A protein surface that sets charged side chains beside hydrophobic ones poses a problem of solvation. A binder can profit by shielding the nonpolar groups from water, but any charge it covers needs a new partner, and its loops must meet both demands in one pose. The surface in question here belonged to a glyoxalase-like domain protein from Planctomycetota, and the binder was a 114-residue nanobody. All structures and effects below came from a prediction model, not from measurement, and real binding may differ.

Target sequence: MKLHHIGVPVKEKMPDMMNFEPIKCWATDPETTPGRVEYLFFEPGSPITEPVTSVPHLAYRVDNFQEAIQGKQCVVGPMEVVPGLWIGFFWEDGNLIEYHEVPKA

Starting nanobody: QVQLVESGGGLVQAGGSLRLSCAASGSISKFLILGWYRQAPGKQRELVAAIYIPSDRNYADSVKGRFTLSRDNAKNTVYLQMNSLKPEDTAVYYCNVYRNGPYWGQGTQVTVSS

Structure prediction before any mutation:
């Protein structure tokens, strides 16, 4: 399992952010950012709540979301944002961890 | 409703490269999925490459390491860089974006000769 990005919440929108509308979030693209950092701005009313809106997180892409999250302490989500696109946030060993699955190719 | 116009297709020899462009009539930053599908004669349309907002990319196994998907939000354009092309890459390539349902371009033909 390989780190996909480091999520860093910010208090204002940044240039070149993309709108992830279903979760009322704006994000930079970690492929264009040093260190694979994804800056995140959450709009009021986002389904993504504390601690995610203030605590940096480590994000992992997984092949099977339901298998990856078994027995873990979920703090936000899990949610299917669009068909086949799963995301959830968990506490693991004092760290905020995101797991996500994308639709199969 | 958004309009998508593909360009950059054509005839190329095996081992060659092409860059496909998909120009959108509106902002692409609002779409949750941006990508490319292809359809060869007599086959089902298949995913080639997609960006799942905010940041994930997914490539078909047959194109990994050869094709690179990118975007330019200022130009409202999605790109597919295709390197090391093979005859089996011959297909009509369709731009696809998704928000509350899919939107498709009309396609651009890519033909790879041996």
């Amino acid at each position: 399992m390989k780190l996909h990005h480091i999520g860093v919440p910010v208090k204002e929108k940044m240039p070149d952010m993309m709108n992830f509308e279903p979760i009322k979030c704006w994000a930079t693209d970690p492929e264009t950012t040093p260190g694979r950092v994804e800056y995140l701005f959450f709009e009021p009313g986002s389904p993504i709540t504390e601690p995610v809106t203030s605590v940096p997180h480590l994000a992992y892409r997984v092949d099977n979301f339901q298998e990856a999250i078994q027995g873990k302490q979920c703090v936000v989500g899990p949610m299917e944002v669009v068909p086949g696109l799963w995301i959830g946030f968990f506490w693991e060993d004092g760290n905020l961890i995101e797991y996500h699955e994308v639709p199969k190719a | 409703q958004v309009q998508l116009v593909e360009s950059g297709g054509g005839l190329v020899q095996a081992g060659g490269s092409l860059r496909l462009s998909c120009a959108a009539s509106g902002s692409i930053s609002k779409f949750l999925i941006l990508g490319w599908y292809r359809q060869a004669p007599g086959k089902q349309r298949e995913l080639v490459a997609a960006i799942y907002i905010p940041s994930d990319r997914n490539y078909a196994d047959s194109v990994k390491g050869r094709f690179t998907l990118s975007r330019d939000n200022a130009k409202n354009t999605v790109y597919l860089q295709m390197n090391s092309l093979k005859p089996e890459d011959t297909a009509v390539y369709y731009c696809n974006v998704y928000r509350n349902g899919p939107y498709w371009g009309q396609g651009t033909q890519v033909t790879v000769s041996s």

Residues were numbered sequentially along each chain, without an antibody numbering scheme. At each step a script made one or more swaps in the parent sequence, meaning the best design up to that point. The starting nanobody could not be placed on the target with confidence.

In step 1, leucine in place of Ile33, in the binder's CDR1, was predicted to be unfavorable for binding. The swap moved a branch along the side chain while preserving size and hydrophobicity. Neither version had a reliable pose, so no contact could account for the difference, and Ile33 stayed.

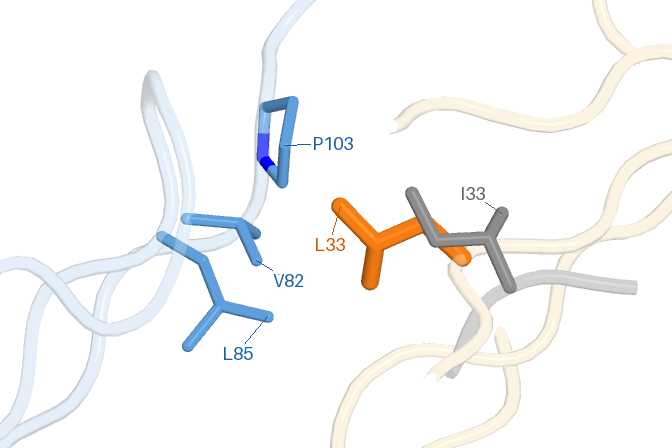
Leucine in place of Ile33 near target Val82, Leu85 and Pro103, with the old side chain gray, the new one orange and target residues blue, as in all the close-ups. Here and below, any dashes link polar atoms that lie close in one sampled model; the description keeps to bonds found in a majority of the models.

In step 2, following histidine in place of Asp56 in CDR2, the target was expected to be bound less well than by the parent sequence. A small carboxylate had become a larger, mostly neutral ring. With the placement uncertain before and after, the cause remained open. Asp56 was retained.

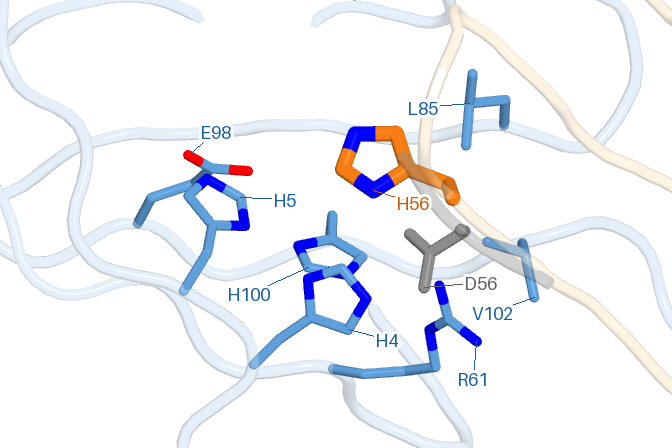
Histidine in place of Asp56, with target His4, His5, Arg61, Glu98 and His100.

Step 3 combined leucine in place of Pro54 with glutamate in place of Asn58, both in CDR2, and the prediction was a probable loss in affinity. One swap freed the backbone from the proline ring and the other added a negative charge. No dependable interface emerged, their effects could not be separated, and both were dropped.

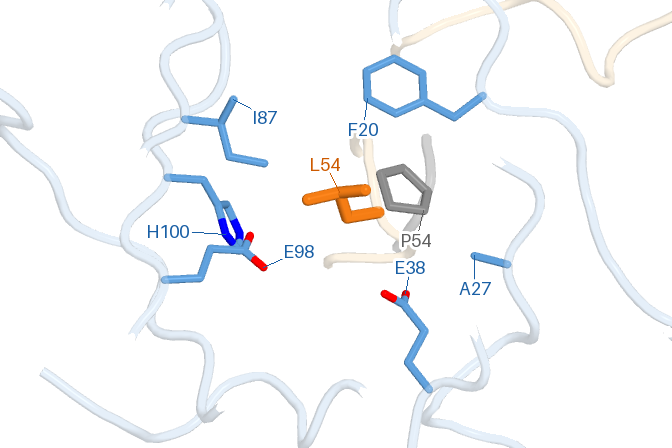
Leucine in place of Pro54, with target Phe20, Ala27, Glu38, Ile87 and Glu98.

In step 4, the form with proline in place of Arg99 in CDR3 was modelled as gripping the target less tightly. Proline removed a positive charge and restricted the loop backbone. Either might have mattered, but the binder still had no settled position from which to judge, and Arg99 was kept.

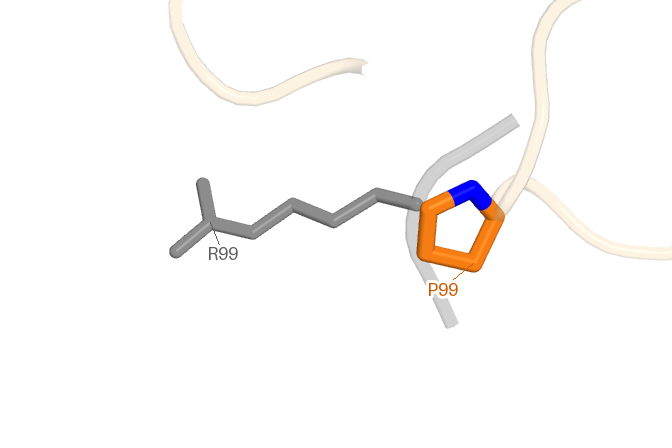
Proline in place of Arg99, with the old binder laid onto the new pose and no target residue close enough to be drawn.

In step 5, with glycine in place of Ser29 in CDR1, the computed affinity stayed about level. Losing the hydroxyl and loosening the loop left the pose as uncertain as before. The parent sequence was unchanged.

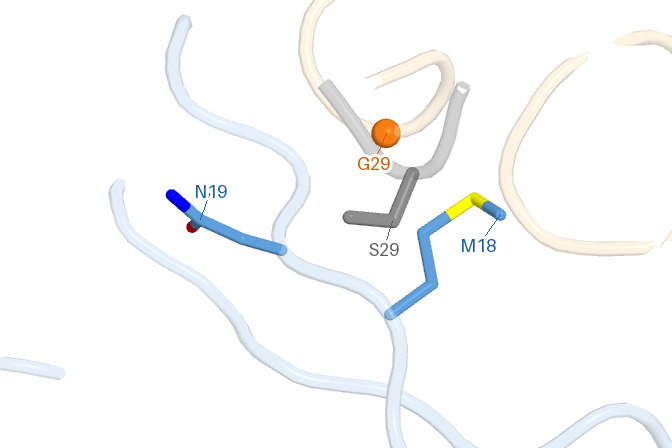
Glycine in place of Ser29, with target Met18 and Asn19.

In step 6, the variant with valine in place of Asn58 in CDR2 was predicted to be a better binder than the parent sequence. A credible pose now appeared, with Val58 resting against Ala105 at the end of the target chain. A compact hydrocarbon plausibly suited that methyl group better than an amide, which prefers to stay hydrated. This variant became the parent sequence.

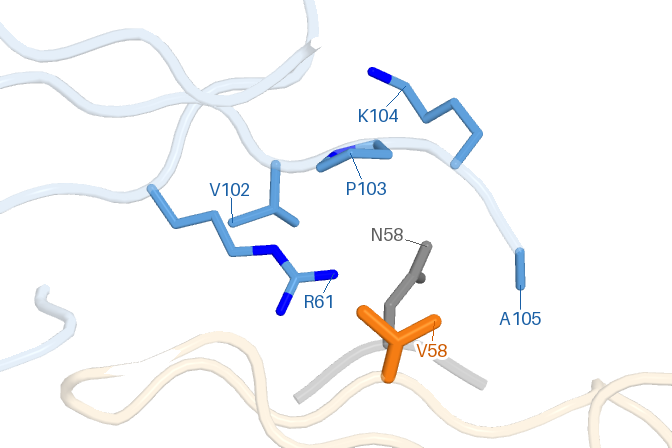
Valine in place of Asn58, with target Arg61, Val102, Pro103, Lys104 and Ala105.

In step 7, aspartate in place of Val58 was computed to be unfavorable for binding. The contact with target Ala105 disappeared along with any trustworthy pose. Taken with the asparagine result, this suggested a preference for a nonpolar side chain here, even though the target's positively charged Arg61 lay nearby. Val58 remained.

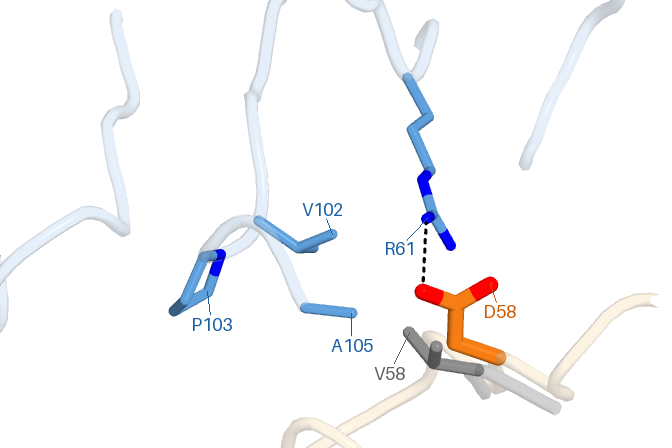
Aspartate in place of Val58, with target Arg61, Val102, Pro103 and Ala105.

In step 8, following glutamine in place of Tyr52 in CDR2, the target was expected to be bound far less well than by the parent sequence. The tyrosine had lain against Val102 and Pro103 in the target's terminal loop, whereas the glutamine variant could not be placed reliably. Aromatic faces stack well on proline rings, and a flexible amide probably could not supply the same broad surface. Tyr52 was kept.

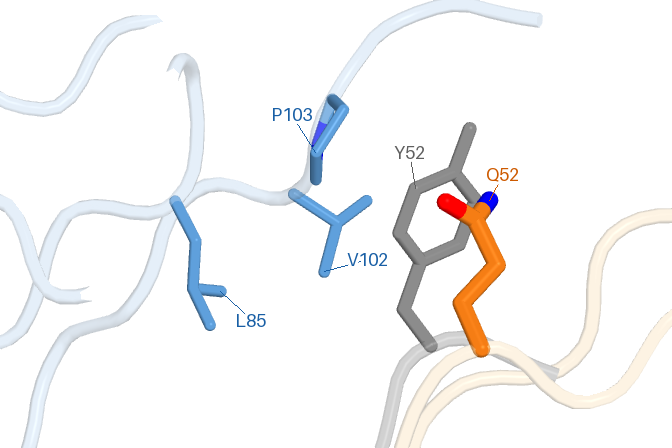
Glutamine in place of Tyr52, with target Leu85, Val102 and Pro103.

In step 9, arginine in place of Ser55 in CDR2 probably made no real difference to predicted affinity. Serine had touched target Pro30 and hydrogen-bonded to Glu38. Arginine kept the Pro30 contact, reached His4 and His5, and formed salt bridges with Glu38 and Glu98, while framework Arg71 of the binder paired with target Asp29. However, binder Ile53, Pro54 and Asp56 lost their respective contacts with target Phe20, Glu38 and His4. The gains and losses appeared to cancel, and the swap was not adopted.

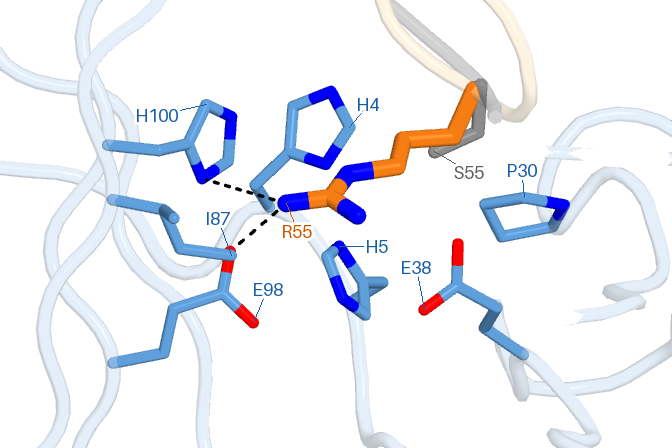
Arginine in place of Ser55, with target His4, His5, Pro30, Glu38 and Glu98.

In step 10, the form with valine in place of Leu34 in CDR1 was modelled as gripping the target more tightly. Leucine had only grazed target Met18, and valine made no persistent contact, so the benefit was presumably indirect. Binder Leu32 now met target Val82, and Tyr98 in CDR3 met target Pro83. In exchange, binder Pro54 left Phe20, Ser55 lost its hydrogen bond to Glu38, and Arg71 lost a salt bridge with Asp16. The smaller residue may have let the loops settle toward the target's hydrophobic patch. Val34 was carried forward.

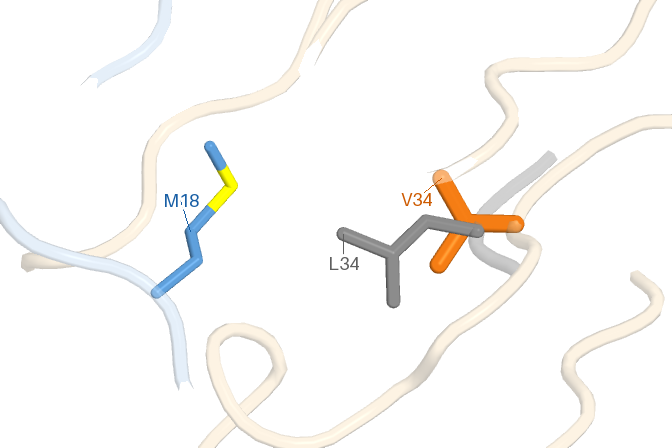
Valine in place of Leu34, with target Met18.

In step 11, with arginine in place of Ser55 tried again on the new parent sequence, the computed affinity moved downward. Where serine had touched only Pro30, arginine again added target His4 and His5 and the salt bridges with Glu38 and Glu98, and binder Pro54 picked up Met18. This time, though, binder Leu32, Tyr52 and Tyr98 parted from target Val82, Val102 and Pro83, respectively. In both backgrounds, then, accommodating arginine seemed to cost contacts elsewhere, and here the cost apparently exceeded the return. Ser55 stayed.

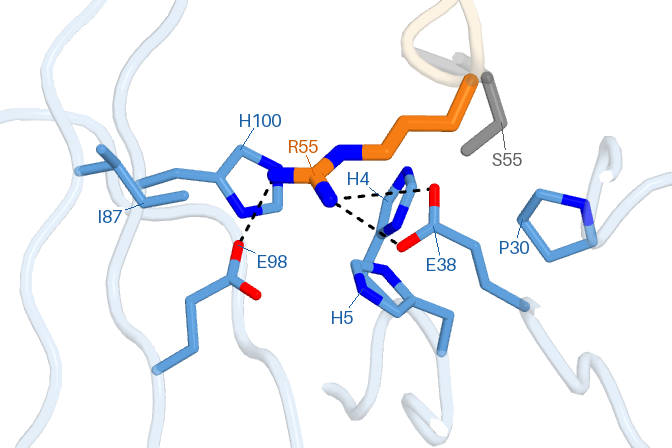
Arginine in place of Ser55 in the Val34 background, with target His4, His5, Pro30, Glu38 and Glu98.

In step 12, the variant with histidine in place of Tyr52 and glycine in place of Tyr98 was predicted to be a far worse binder than the parent sequence. Binder Tyr52 had covered target Val102 and Pro103, and binder Tyr98 had covered Val82 and Pro83. With one ring made smaller and more polar and the other removed, no convincing pose survived. The result agreed with the earlier sensitivity of position 52 but could not assign either swap its share. Both tyrosines were retained.

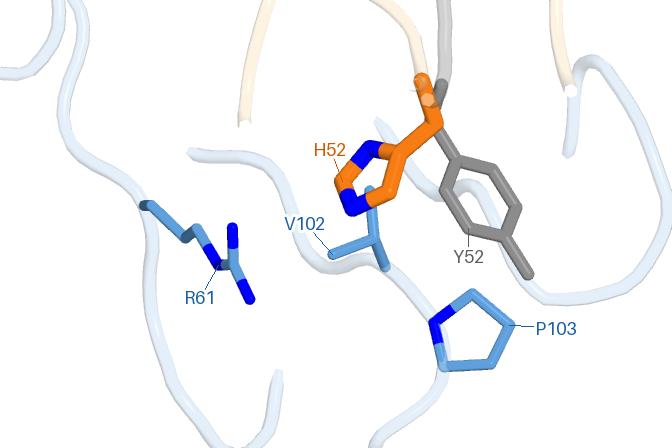
Histidine in place of Tyr52, with the variant laid onto the earlier design's pose beside target Arg61, Val102 and Pro103.

In step 13, serine in place of Ile33 together with lysine in place of Pro54 was predicted to be favorable for binding. Position 33 only brushed target Val82 in either form. Pro54 had rested on target Ala27, whereas lysine extended along His5 and Glu98 and formed salt bridges with Glu38 and Glu98, both on target strands. Binder Leu32 gained Val81, Tyr52 gained Leu85, and Ser55 hydrogen-bonded to Asp29, although Arg99 lost its salt bridge with Glu21. Lysine may have satisfied the acidic pair without disturbing the hydrophobic contacts, but neither swap was tested alone. Both entered the parent sequence.

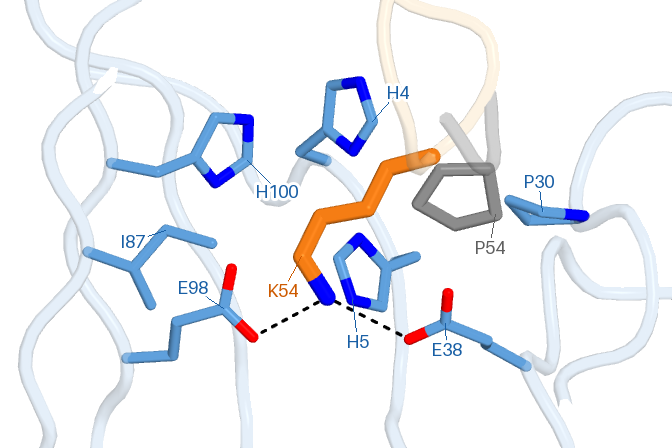
Lysine in place of Pro54, with target His4, His5, Glu38, Glu98 and His100.

In step 14, following serine in place of Lys30 in CDR1, the target was expected to be bound better than by the parent sequence. Lysine had made only glancing contact with target Asn19, Phe20 and Glu21, and serine just skimmed Asn19. The contacts did not explain the gain, though shedding a long, charged side chain with no firm partner may have helped. Ser30 was carried forward.

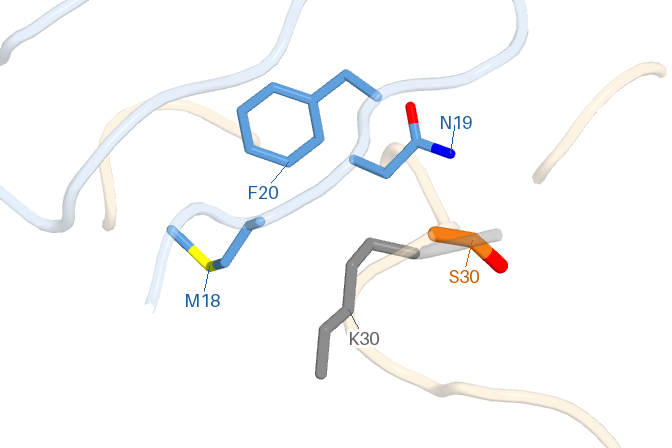
Serine in place of Lys30, with target Met18, Asn19 and Phe20.

In step 15, leucine in place of Ile53 in CDR2 probably left the predicted affinity much as it was. Both isomers lay against target Phe20, and leucine also reached Leu85. The binder's neighboring Lys54, however, shifted toward Phe20, Ala27 and Asp29, giving up His5 and its contact and salt bridge with Glu98. The extra hydrophobic contact may have been offset by that loss. Ile53 remained.

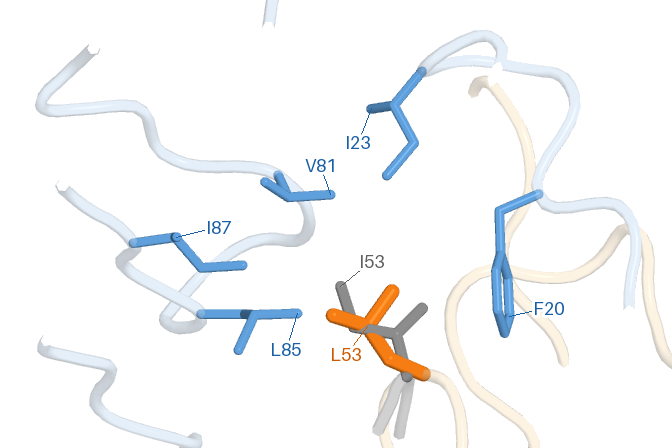
Leucine in place of Ile53, with target Phe20, Ile23, Val81, Leu85 and Ile87.

In step 16, the form with glycine in place of Ser55 was modelled as gripping the target far less tightly. Serine had hydrogen-bonded to target Asp29 and touched Glu31 in the adjoining helix, and with glycine the pose became unreliable. Unlike serine or arginine, glycine had no side chain to offer the nearby acids, and it may also have made CDR2 too flexible. Ser55 was kept.

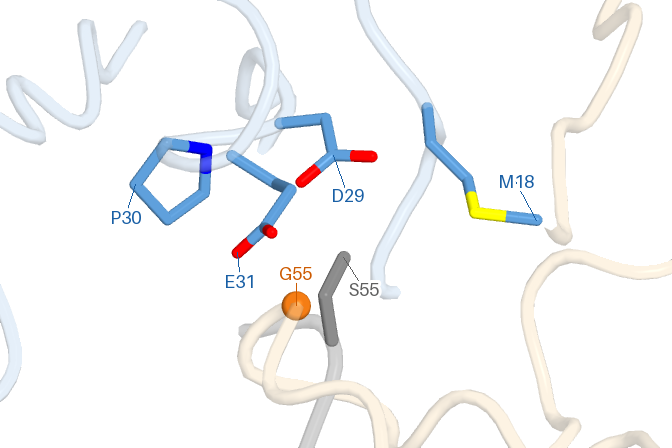
Glycine in place of Ser55, with target Met18, Asp29, Pro30 and Glu31.

In step 17, with phenylalanine in place of Lys54 and tyrosine in place of Arg99, the computed affinity fell. Phenylalanine exchanged the lysine's salt bridges for contacts with target Phe20, Cys25, Ala27, Glu38, Leu40 and Ile87. Tyrosine kept the arginine's contact with Pro22 and both touched and hydrogen-bonded to Glu21. Binder Ile53 gained Val81, Ser55 moved from Glu31 to lie against Asp29 and Pro30, and Val58 lost Ala105. Covering Glu38 without a countercharge may have outweighed the added packing, but the paired swaps left the cause uncertain. Neither was adopted.

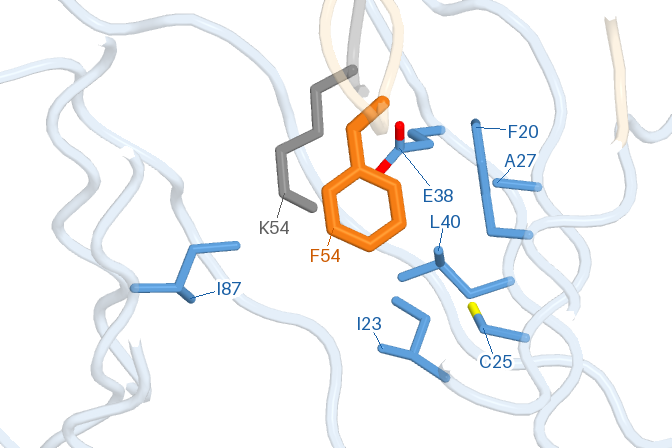
Phenylalanine in place of Lys54, with target Phe20, Cys25, Ala27, Glu38, Leu40 and Ile87.

The best design overall came from step 14 and carried Ser30, Ser33, Val34, Lys54 and Val58. It was predicted to bind far better than the starting nanobody, although its modelled interface was only moderately confident.

Final nanobody: QVQLVESGGGLVQAGGSLRLSCAASGSISSFLSVGWYRQAPGKQRELVAAIYIKSDRVYADSVKGRFTLSRDNAKNTVYLQMNSLKPEDTAVYYCNVYRNGPYWGQGTQVTVSS

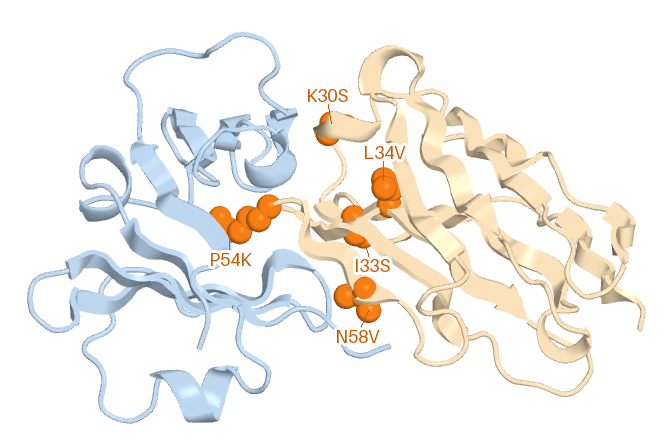
The whole final complex, with the target pale blue, the binder pale orange and the side chains that differ from the start shown as orange spheres.

For this target, the predictions favored a CDR2 that served both hydrophobic and charged regions. On the nonpolar side, they favored tyrosine at binder position 52 against target Leu85, Val102 and Pro103, isoleucine or leucine at 53 against Phe20, and a small hydrophobe at 58 against Val102 and Ala105. In the best model, binder Leu32 extended this surface over target Phe20, Pro22, Val81 and Val82, Tyr98 covered Val82 and Pro83, Arg99 and Asn100 flanked Pro22, and framework Leu47 met Ala105.

On the polar side, the favored design placed lysine at binder position 54 against target Glu38 and Glu98, and a small hydrogen-bond donor at 55 against Asp29. Binder Asp56 paired with target Arg61 and hydrogen-bonded to His4 and His100, while binder Arg57 and Arg71 paired with Glu31 and Asp29, although these pairings were never tested individually in that pose. Smaller side chains were preferred at positions 30 and 34, which hardly met the target. The predictions argued against giving up the tyrosine at 52, putting aspartate or asparagine at 58, reducing 55 to glycine, and adding salt bridges or bulk at the expense of contacts already in place.